The target is the lipocalin-like domain-containing protein from Zhouia amylolytica.

Target sequence: MKLYKIMILLLTMSTMIGCENDDSDDTISGTYQGTFTVTDPEGQTFTEDVTVIFSGNQYSSSLRGSGSYIQKSKTMIFSDKNIWTAEFDWGLILNGVYAYEFGKNSLRLTKGNGEQFPTYQYDLVKSE

Starting nanobody, numbered sequentially along the chain: QVQLQESGGGLVQAGGSLRLSCAASGSSFRILGNGWYRQAPGKQRELLASIGLFGRTDYADSVKDRFTISRDNAKNTVYLQINSLKPEDTAVYYCNSLILRRGRPAEDYWGQGTQVTVSS

The predicted pose of the binder on its target:
């Protein structure tokens, strides 16, 4: 019984990783865990573990940012509701417009193109 | 726990210079960025200079030709060199650090401030 559930989960994850893109119309919901990576134009990197929770039209990040979001066909728009006392490096907050790639159990969010300013990227996998 | 401590303020004549320091102390933390602010009596606190995750600096237009932010990562210390001081630079100067501790969201930490007084 437990081995059967584990086998099914492993098969779905393998299919997810190697084979196909999911339907872009799927609504994002639940807990996503993975990495937040900042890459500057010179290729220096900063990486940290992150959890992002999506519930209804609300999100929260374990690093920085929480509020409401809108999912469009190619982008997600995050509206951070917090008041921050320091006003530097706003790219560290999950806020604003991100390009996204949504798979069956995966989500990648990307902001910036790395030319003059850093690229801010979330590489997430659904944990529930 | 992390604490920030400013030093280097004081009384100086117009045209003079000071070097402000802000040392972060504690255990098990990462500094994601630093800023220097000031607040004069009756005025809003203003951002003067910042240094980001990879060392990129930014300055307020009012100070960019006179102030220089720098950082010594080995000492967890950020500096503000303040040159060609004017009486209108009189204020309490605050350092801020965006600090990440394990199991917590990244948070802003503030020092208690250091007074800079510029006499004519």
């Amino acid at each position: 019984m437990k081995l059967y559930k584990i086998m099914i989960l492993l098969l779905t994850m393998s299919t997810m990783i190697g084979c196909e893109n999911d339907d872009s119309d799927d609504t994002i919901s639940g807990t996503y865990q993975g990495t937040f990576t900042v890459t500057d134009p010179e290729g220096q990197t900063f990486t940290e573990d992150v959890t992002v929770i999506f519930s209804g039209n609300q999100y929260s990040s374990s690093l920085r940012g929480s509020g409401s979001y809108i999912q469009k066909s190619k982008t997600m728009i995050f509206s951070d509701k917090n008041i921050w006392t320091a006003e530097f490096d706003w790219g560290l907050i999950l806020n604003g417009v991100y390009a996204y790639e949504f798979g069956k159990n995966s989500l990648r969010l990307t902001k910036g193109n790395g030319e003059q300013f850093p690229t801010y990227q979330y590489d997430l996998v659904k944990s529930e | 726990q992390v604490q920030l401590q400013e030093s280097g303020g004081g009384l100086v004549q117009a045209g003079g210079s000071l070097r402000l320091s802000c040392a972060a102390s504690g255990s098990s933390f990462r500094i994601l960025g630093n800023g220097w602010y000031r607040q004069a009596p009756g005025k809003q606190r203003e951002l003067l200079a910042s240094i980001g995750l990879f060392g990129r600096t930014d300055y307020a237009d009012s100070v960019k030709d006179r102030f220089t932010i720098s950082r010594d990562n080995a000492k967890n210390t950020v500096y503000l060199q303040i040159n060609s001081l004017k009486p209108e630079d009189t204020a309490v100067y605050y350092c801020n650090s965006l600090i990440l501790r394990r199991g917590r969201p990244a948070e802003d930490y503030w020092g208690q401030g250091t007074q800079v007084t510029v006499s004519s």

All structures, and all judgements of whether an edit helps, harms or preserves binding, are computed rather than measured.

## Mutant 1: Arg56Phe+Arg104Ser

In this model, Arg56Phe+Arg104Ser appears to leave the binder far worse at binding the target. In the starting design, Arg56 in CDR2 hydrogen-bonds to the backbone of target Gln116, and Arg104 in CDR3 grazes target Ser62. The mutant cannot be placed reliably on the target. Phenylalanine cannot supply the side-chain hydrogen bond, and the pair removes positive charge facing an acidic protein, but neither edit can be singled out.

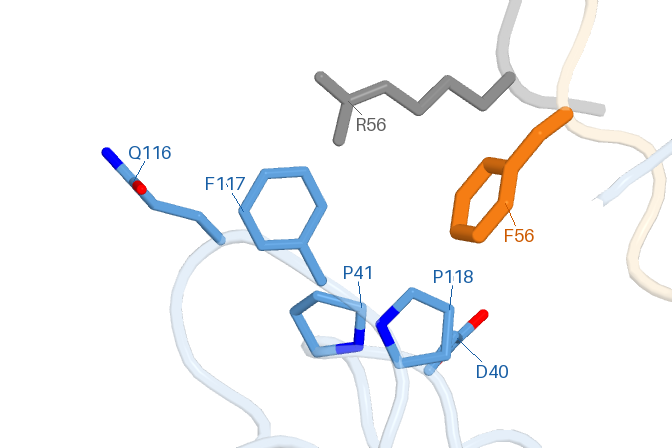
Arg56Phe near target Asp40, Gln116 and Phe117, with the old side chain in gray, the new one in orange and target residues in blue. Dashes in these pictures mark polar contacts in a single prediction; some don't hold up in repeat predictions, and the text doesn't count them.

## Mutant 2: Gly33Gln

The predicted affinity of Gly33Gln is far higher than that of the parent sequence. Gly33 in CDR1 only brushes target Phe88, whereas glutamine lies against that ring and hydrogen-bonds to the backbone of target Asp89. Its length and amide tip probably suit a loop that offers both an aromatic surface and free backbone groups. In CDR3, the backbone of Ala106 gains a hydrogen bond to target Arg64, while Asp108 loses its bonds to the backbone of target Thr85 and Ala86. This mutant becomes the parent sequence.

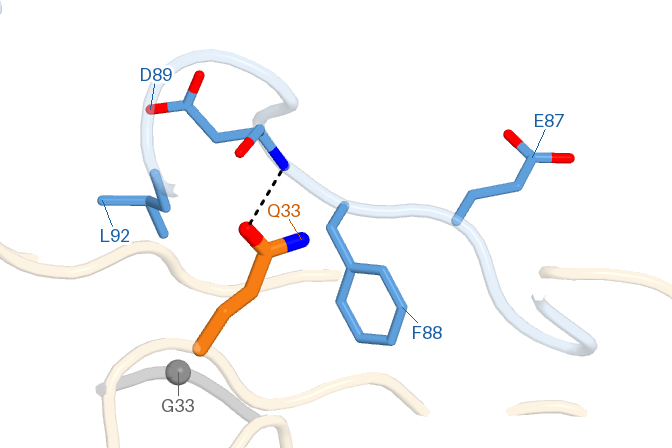
Gly33Gln with target Glu87, Phe88, Asp89 and Leu92.

## Mutant 3: Leu100Ala

For Leu100Ala, the prediction is a large reduction in binding. Leu100 in CDR3 rests against target Glu48 and Leu63, while alanine scarcely reaches Glu48. Binder Arg30 also loses its salt bridge to Glu48. Binder Leu98 leaves target Leu92, and binder Pro105 leaves target Arg64, which Ala106 now touches. The leucine therefore seems to support its neighbours as well as filling space itself.

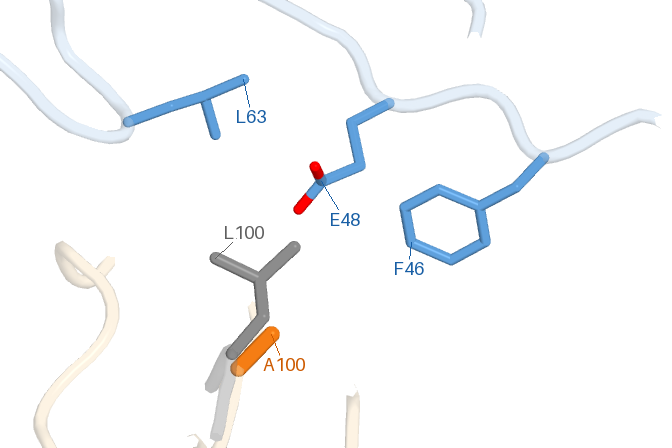
Leu100Ala with target Phe46, Glu48 and Leu63.

## Mutant 4: Leu53Asp+Phe54Leu

In the Leu53Asp+Phe54Leu mutant, the modelled interaction is greatly weakened. Both CDR2 residues cover target Val38 and Phe46 in the parent, and Phe54 extends over target Asp40, Gln44 and Thr45. No dependable arrangement emerges for the mutant. A charge on this hydrophobic strand surface and the loss of a broad ring could each be costly, and their effects are not separated here.

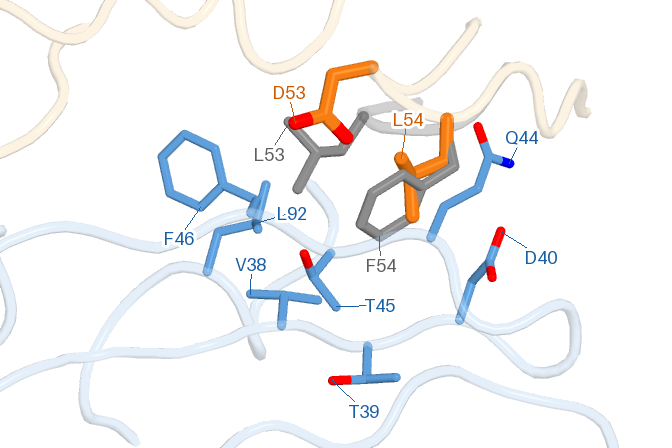
Leu53Asp+Phe54Leu laid onto the parent's pose, with target Val38, Asp40, Gln44, Thr45 and Phe46.

## Mutant 5: Phe54Tyr

With Phe54Tyr, computed affinity falls far below that of the parent sequence. The edit adds only a hydroxyl to the CDR2 ring that spans target Val38, Asp40, Gln44, Thr45 and Phe46, yet the binder's position becomes uncertain. The site may fit phenylalanine closely, leaving no room or hydrogen-bonding partner for a polar tip.

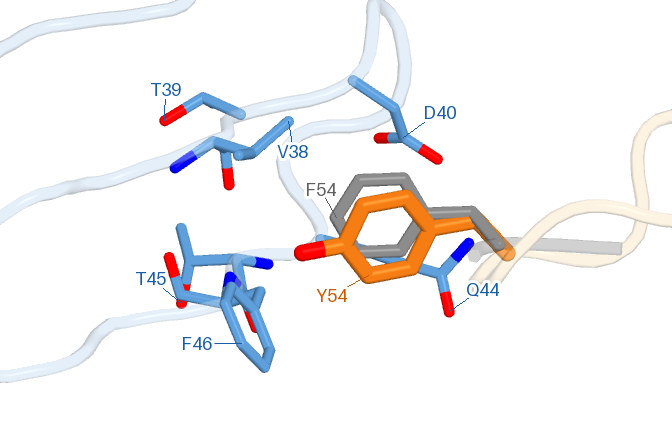
Phe54Tyr laid onto the parent's pose, with target Val38, Asp40, Gln44, Thr45 and Phe46.

## Mutant 6: Leu32Met+Pro105Tyr

Under Leu32Met+Pro105Tyr, interaction with the target is expected to be strongly disfavoured. In the parent, Leu32 in CDR1 contacts target Phe46, and Pro105 in CDR3 lies against target Arg64. The mutant gives no trustworthy complex. One edit replaces a branched side chain with a more flexible one, and the other frees the backbone while adding a large ring. This comparison cannot apportion the loss.

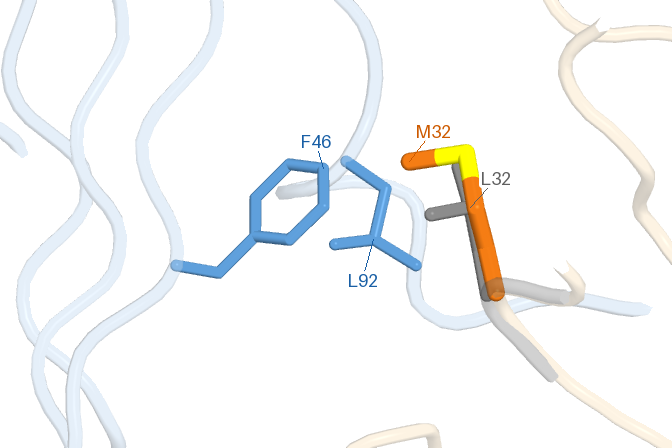
Leu32Met laid onto the parent's pose, with target Phe46 and Leu92.

## Mutant 7: Gln33Ile+Leu98Phe

In this model, Gln33Ile+Leu98Phe appears to make the binder much poorer at binding. Gln33 contacts target Phe88 and the Asp89 backbone, while Leu98 in CDR3 nestles among target Trp84, Phe88 and Leu92. The mutant's placement is unresolved. Isoleucine cannot make the glutamine's hydrogen bond, and phenylalanine may crowd the hydrophobic cluster; either or both could be responsible.

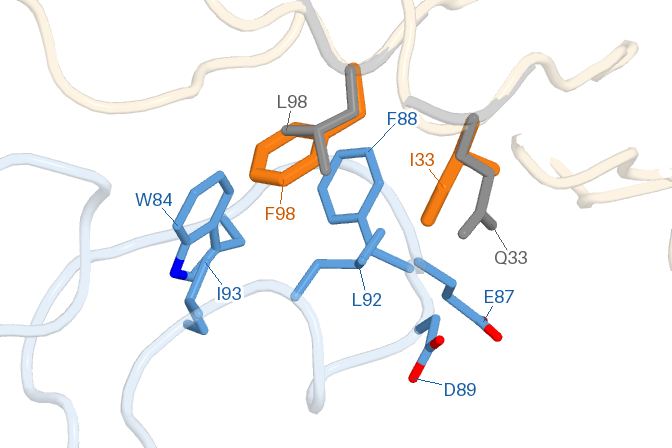
Gln33Ile+Leu98Phe laid onto the parent's pose, with target Trp84, Phe88, Asp89 and Leu92.

## Mutant 8: Leu32Phe+Leu98His

The affinity of Leu32Phe+Leu98His is predicted to be far lower than the parent's. Rings replace the leucine that meets target Phe46 and the one that meets target Trp84, Phe88 and Leu92, and no convincing binding mode remains. Rigid, flat side chains may fit these spaces poorly, and histidine adds polarity to a nonpolar site. Neither edit is tested alone.

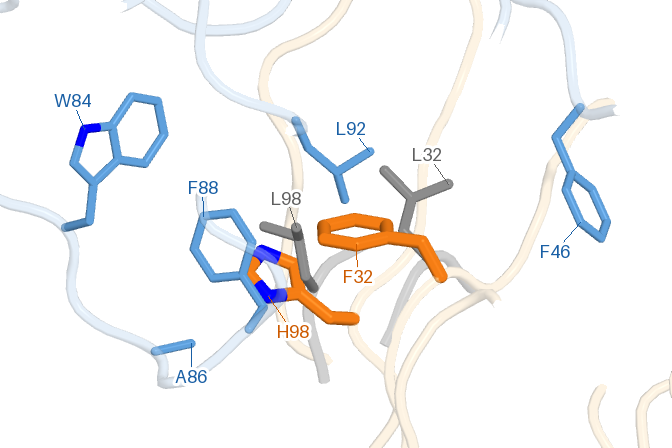
Leu32Phe+Leu98His with target Phe46, Trp84, Phe88 and Leu92.

## Mutant 9: Leu100Val

For Leu100Val, the calculation indicates a large loss of binding. The parent's leucine reaches target Glu48 and Leu63, but with valine the complex is poorly defined. Taken with the alanine result, this suggests that hydrophobic character is not enough and that the position needs the reach of leucine.

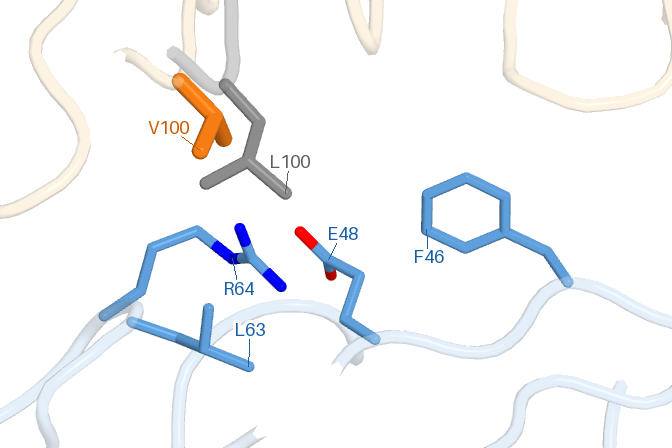
Leu100Val with target Phe46, Glu48, Leu63 and Arg64.

## Mutant 10: Arg30Lys+Glu107Asp

In the Arg30Lys+Glu107Asp mutant, the modelled interaction is strengthened. Arg30 in CDR1 touches target Phe46 and forms a salt bridge with target Glu48; lysine keeps the bridge and lies along Glu48 instead of Phe46. In CDR3, Glu107 makes only glancing contact with target Arg64, whereas the shorter aspartate forms a salt bridge with it. Each edit preserves charge, so better placement of the charges is a plausible cause, though the credit belongs to the pair. Both are carried into the parent sequence.

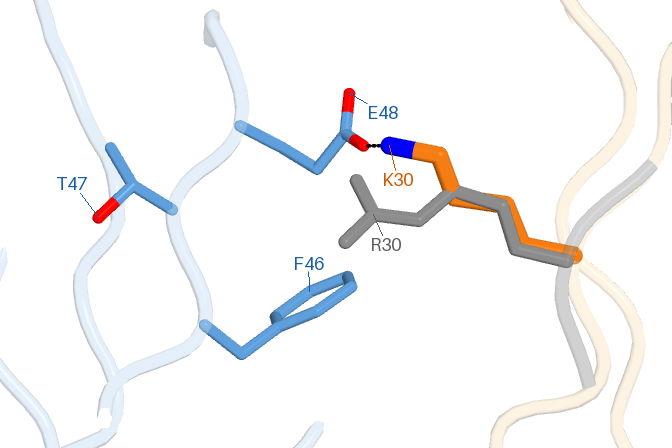
Arg30Lys with target Phe46, Thr47 and Glu48.

## Mutant 11: Ala106Trp

With Ala106Trp, computed affinity is diminished relative to the parent sequence. Ala106 in CDR3 uses its backbone to hydrogen-bond with target Leu63 and Arg64. Tryptophan still bonds to both and also presses against target Phe36, Leu63, Arg64, Leu92 and Ile93. Binder Gln33 gains a bond to the backbone of target Glu87, and binder Asp108 meets target Ala86. These added contacts do not explain the decline.

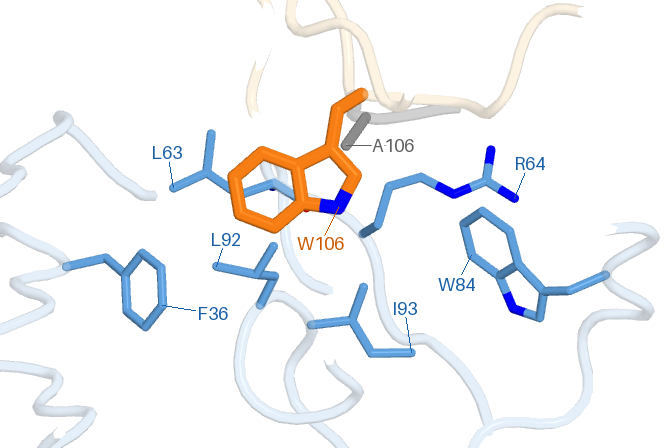
Ala106Trp with target Phe36, Leu63, Arg64, Leu92 and Ile93.

## Mutant 12: Leu53Ile

Under Leu53Ile, interaction with the target is expected to be disfavoured. Leu53 in CDR2 bridges target Val38 and Phe46, but isoleucine retains only Phe46. The side chains match in size and are similarly hydrophobic, so moving the branch toward the backbone probably costs the fit against Val38.

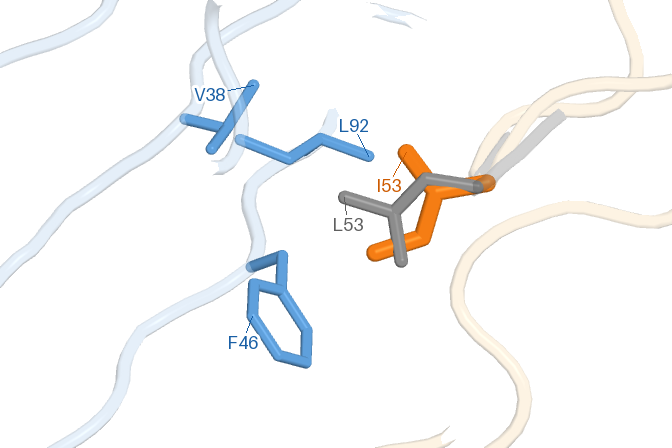
Leu53Ile with target Val38, Phe46 and Leu92.

## Mutant 13: Leu53Asn

In this model, Leu53Asn appears to leave the binder far worse at binding. The contacts with target Val38 and Phe46 give way to an uncertain pose. Asparagine resembles leucine in outline but is polar, and burying its amide against these nonpolar side chains is probably unfavourable.

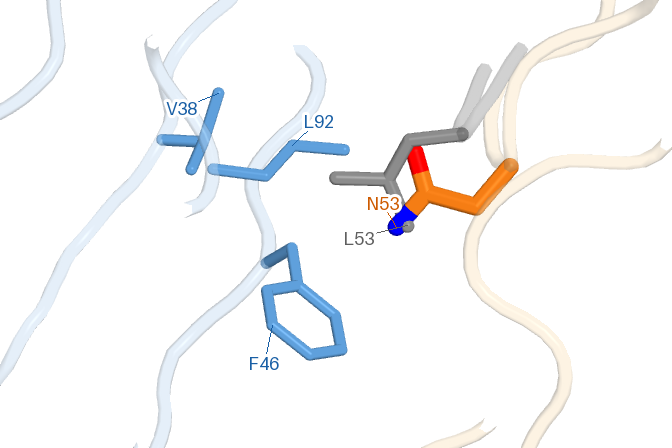
Leu53Asn laid onto the parent's pose, with target Val38, Phe46 and Leu92.

## Mutant 14: Leu53Phe

The predicted affinity of Leu53Phe is far lower than that of the parent sequence. The edit keeps a hydrophobic group facing target Val38 and Phe46, yet yields no reliable complex. The ring may be too bulky beside binder Phe54. Across its substitutions, position 53 seems to need both the shape and the nonpolar character of leucine.

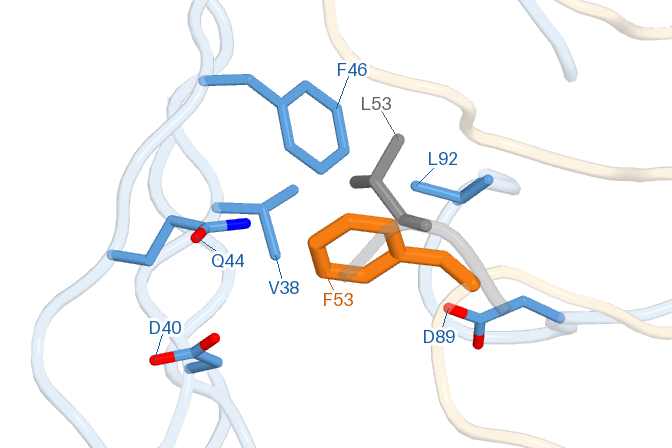
Leu53Phe with target Val38, Asp40, Gln44, Phe46 and Leu92.

## Mutant 15: Leu32Met

For Leu32Met alone, the prediction is a large reduction in binding. Leu32 lies against target Phe46, and with methionine the binder has no well-supported position. A compact, branched side chain may seat better here than a flexible, linear one. This edit could account for the result of mutant 6, which leaves the effect of Pro105Tyr unknown.

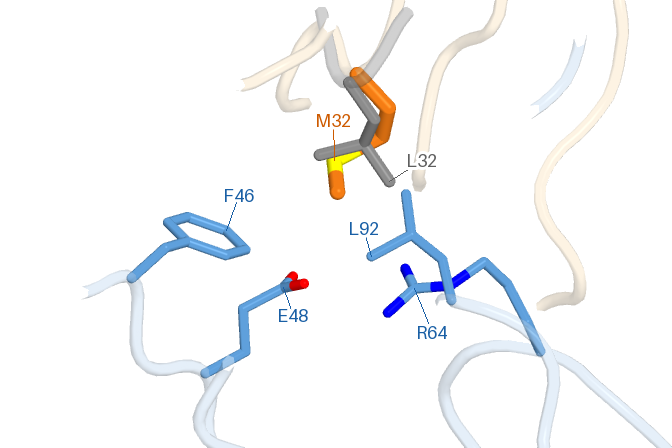
Leu32Met with target Phe46, Glu48, Arg64 and Leu92.

## Mutant 16: Pro105Ile

In the Pro105Ile mutant, the modelled interaction is strengthened. Pro105 in CDR3 simply leans on target Arg64. Isoleucine lies against target Leu63, and its backbone hydrogen-bonds to Arg64 and to the Leu63 backbone. Unlike proline, it has a backbone NH to donate, which may help the loop pair with this stretch of the target.

The surrounding interface also adjusts. Binder Gln33 gains a bond to the backbone of target Glu87, and binder Leu100 reaches target Phe46. Against this, binder Tyr37 and Asn96 leave target Ala86, Leu98 leaves target Leu92, and binder Arg104 approaches the similarly charged target Arg64. This mutant becomes the parent sequence.

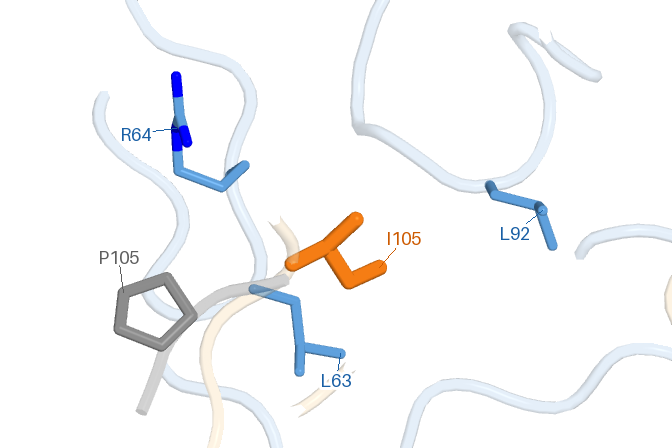
Pro105Ile with target Leu63, Arg64 and Leu92, the earlier binder laid onto the new pose.

## Mutant 17: Leu32Arg+Asp58Phe

With Leu32Arg+Asp58Phe, computed affinity drops far below the parent's. Leu32 contacts target Phe46, whereas Asp58 in CDR2 has no consistent target partner. The mutant cannot be positioned with confidence. A long, charged side chain at position 32 is the likelier cause, given that site's sensitivity to methionine, but an effect of Asp58Phe is not excluded.

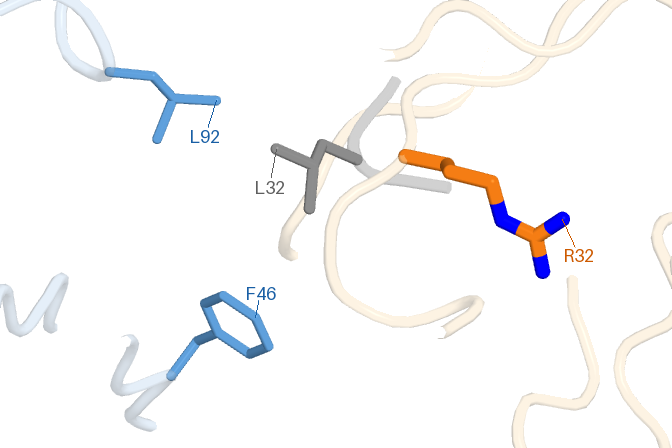
Leu32Arg with target Phe46 and Leu92.

## What the predictions favour

The best design is mutant 16, which carries Arg30Lys+Gly33Gln+Pro105Ile+Glu107Asp. It has a confidently modelled interface and is predicted to bind far better than the starting nanobody.

Final sequence: QVQLQESGGGLVQAGGSLRLSCAASGSSFKILQNGWYRQAPGKQRELLASIGLFGRTDYADSVKDRFTISRDNAKNTVYLQINSLKPEDTAVYYCNSLILRRGRIADDYWGQGTQVTVSS

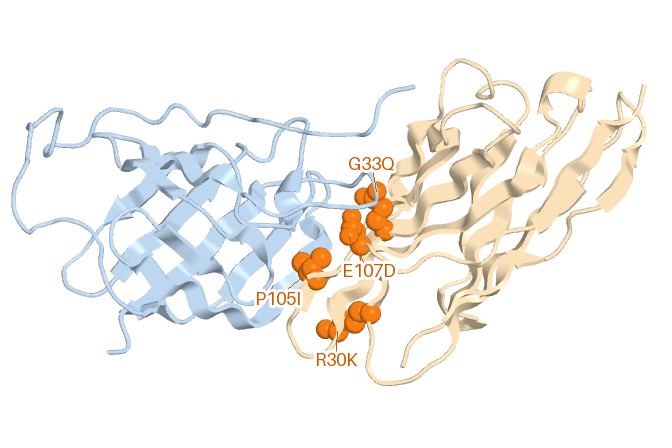
The whole final complex, with the target in pale blue, the binder in pale orange and side chains that differ from the start as orange spheres.

On the target's strands, the predictions favour closely fitted nonpolar side chains around Val38 and Phe46: binder Leu32, Leu53, Phe54 and Leu100. Beside them, a positive residue at binder position 30, finally lysine, pairs with target Glu48.

Along the target loop from Trp84 to Asp89, they favour a mixture of packing and hydrogen bonding. Binder Gln33, the largest single gain, bonds to the backbone of Glu87 and Asp89 and joins binder Leu98 against Phe88. Framework Tyr37 and Leu47 engage target Glu87, and framework Trp110 engages target Thr85 and Ala86. In the final model, binder Asp107 also lies along this loop and bonds to Thr85 and Ala86, so its earlier salt bridge with target Arg64 seems dispensable. At target Leu63 and Arg64, the preference is for a CDR3 residue with a free backbone NH and a nonpolar side chain, supplied by Ile105.

The predictions disfavour shortening Leu100, making position 53 polar or bulkier, and placing tryptophan at 106 merely to add contact. Even the conservative edits Leu32Met, Leu53Ile and Phe54Tyr lower predicted binding, so the side chains around target Phe46 are best kept as they are.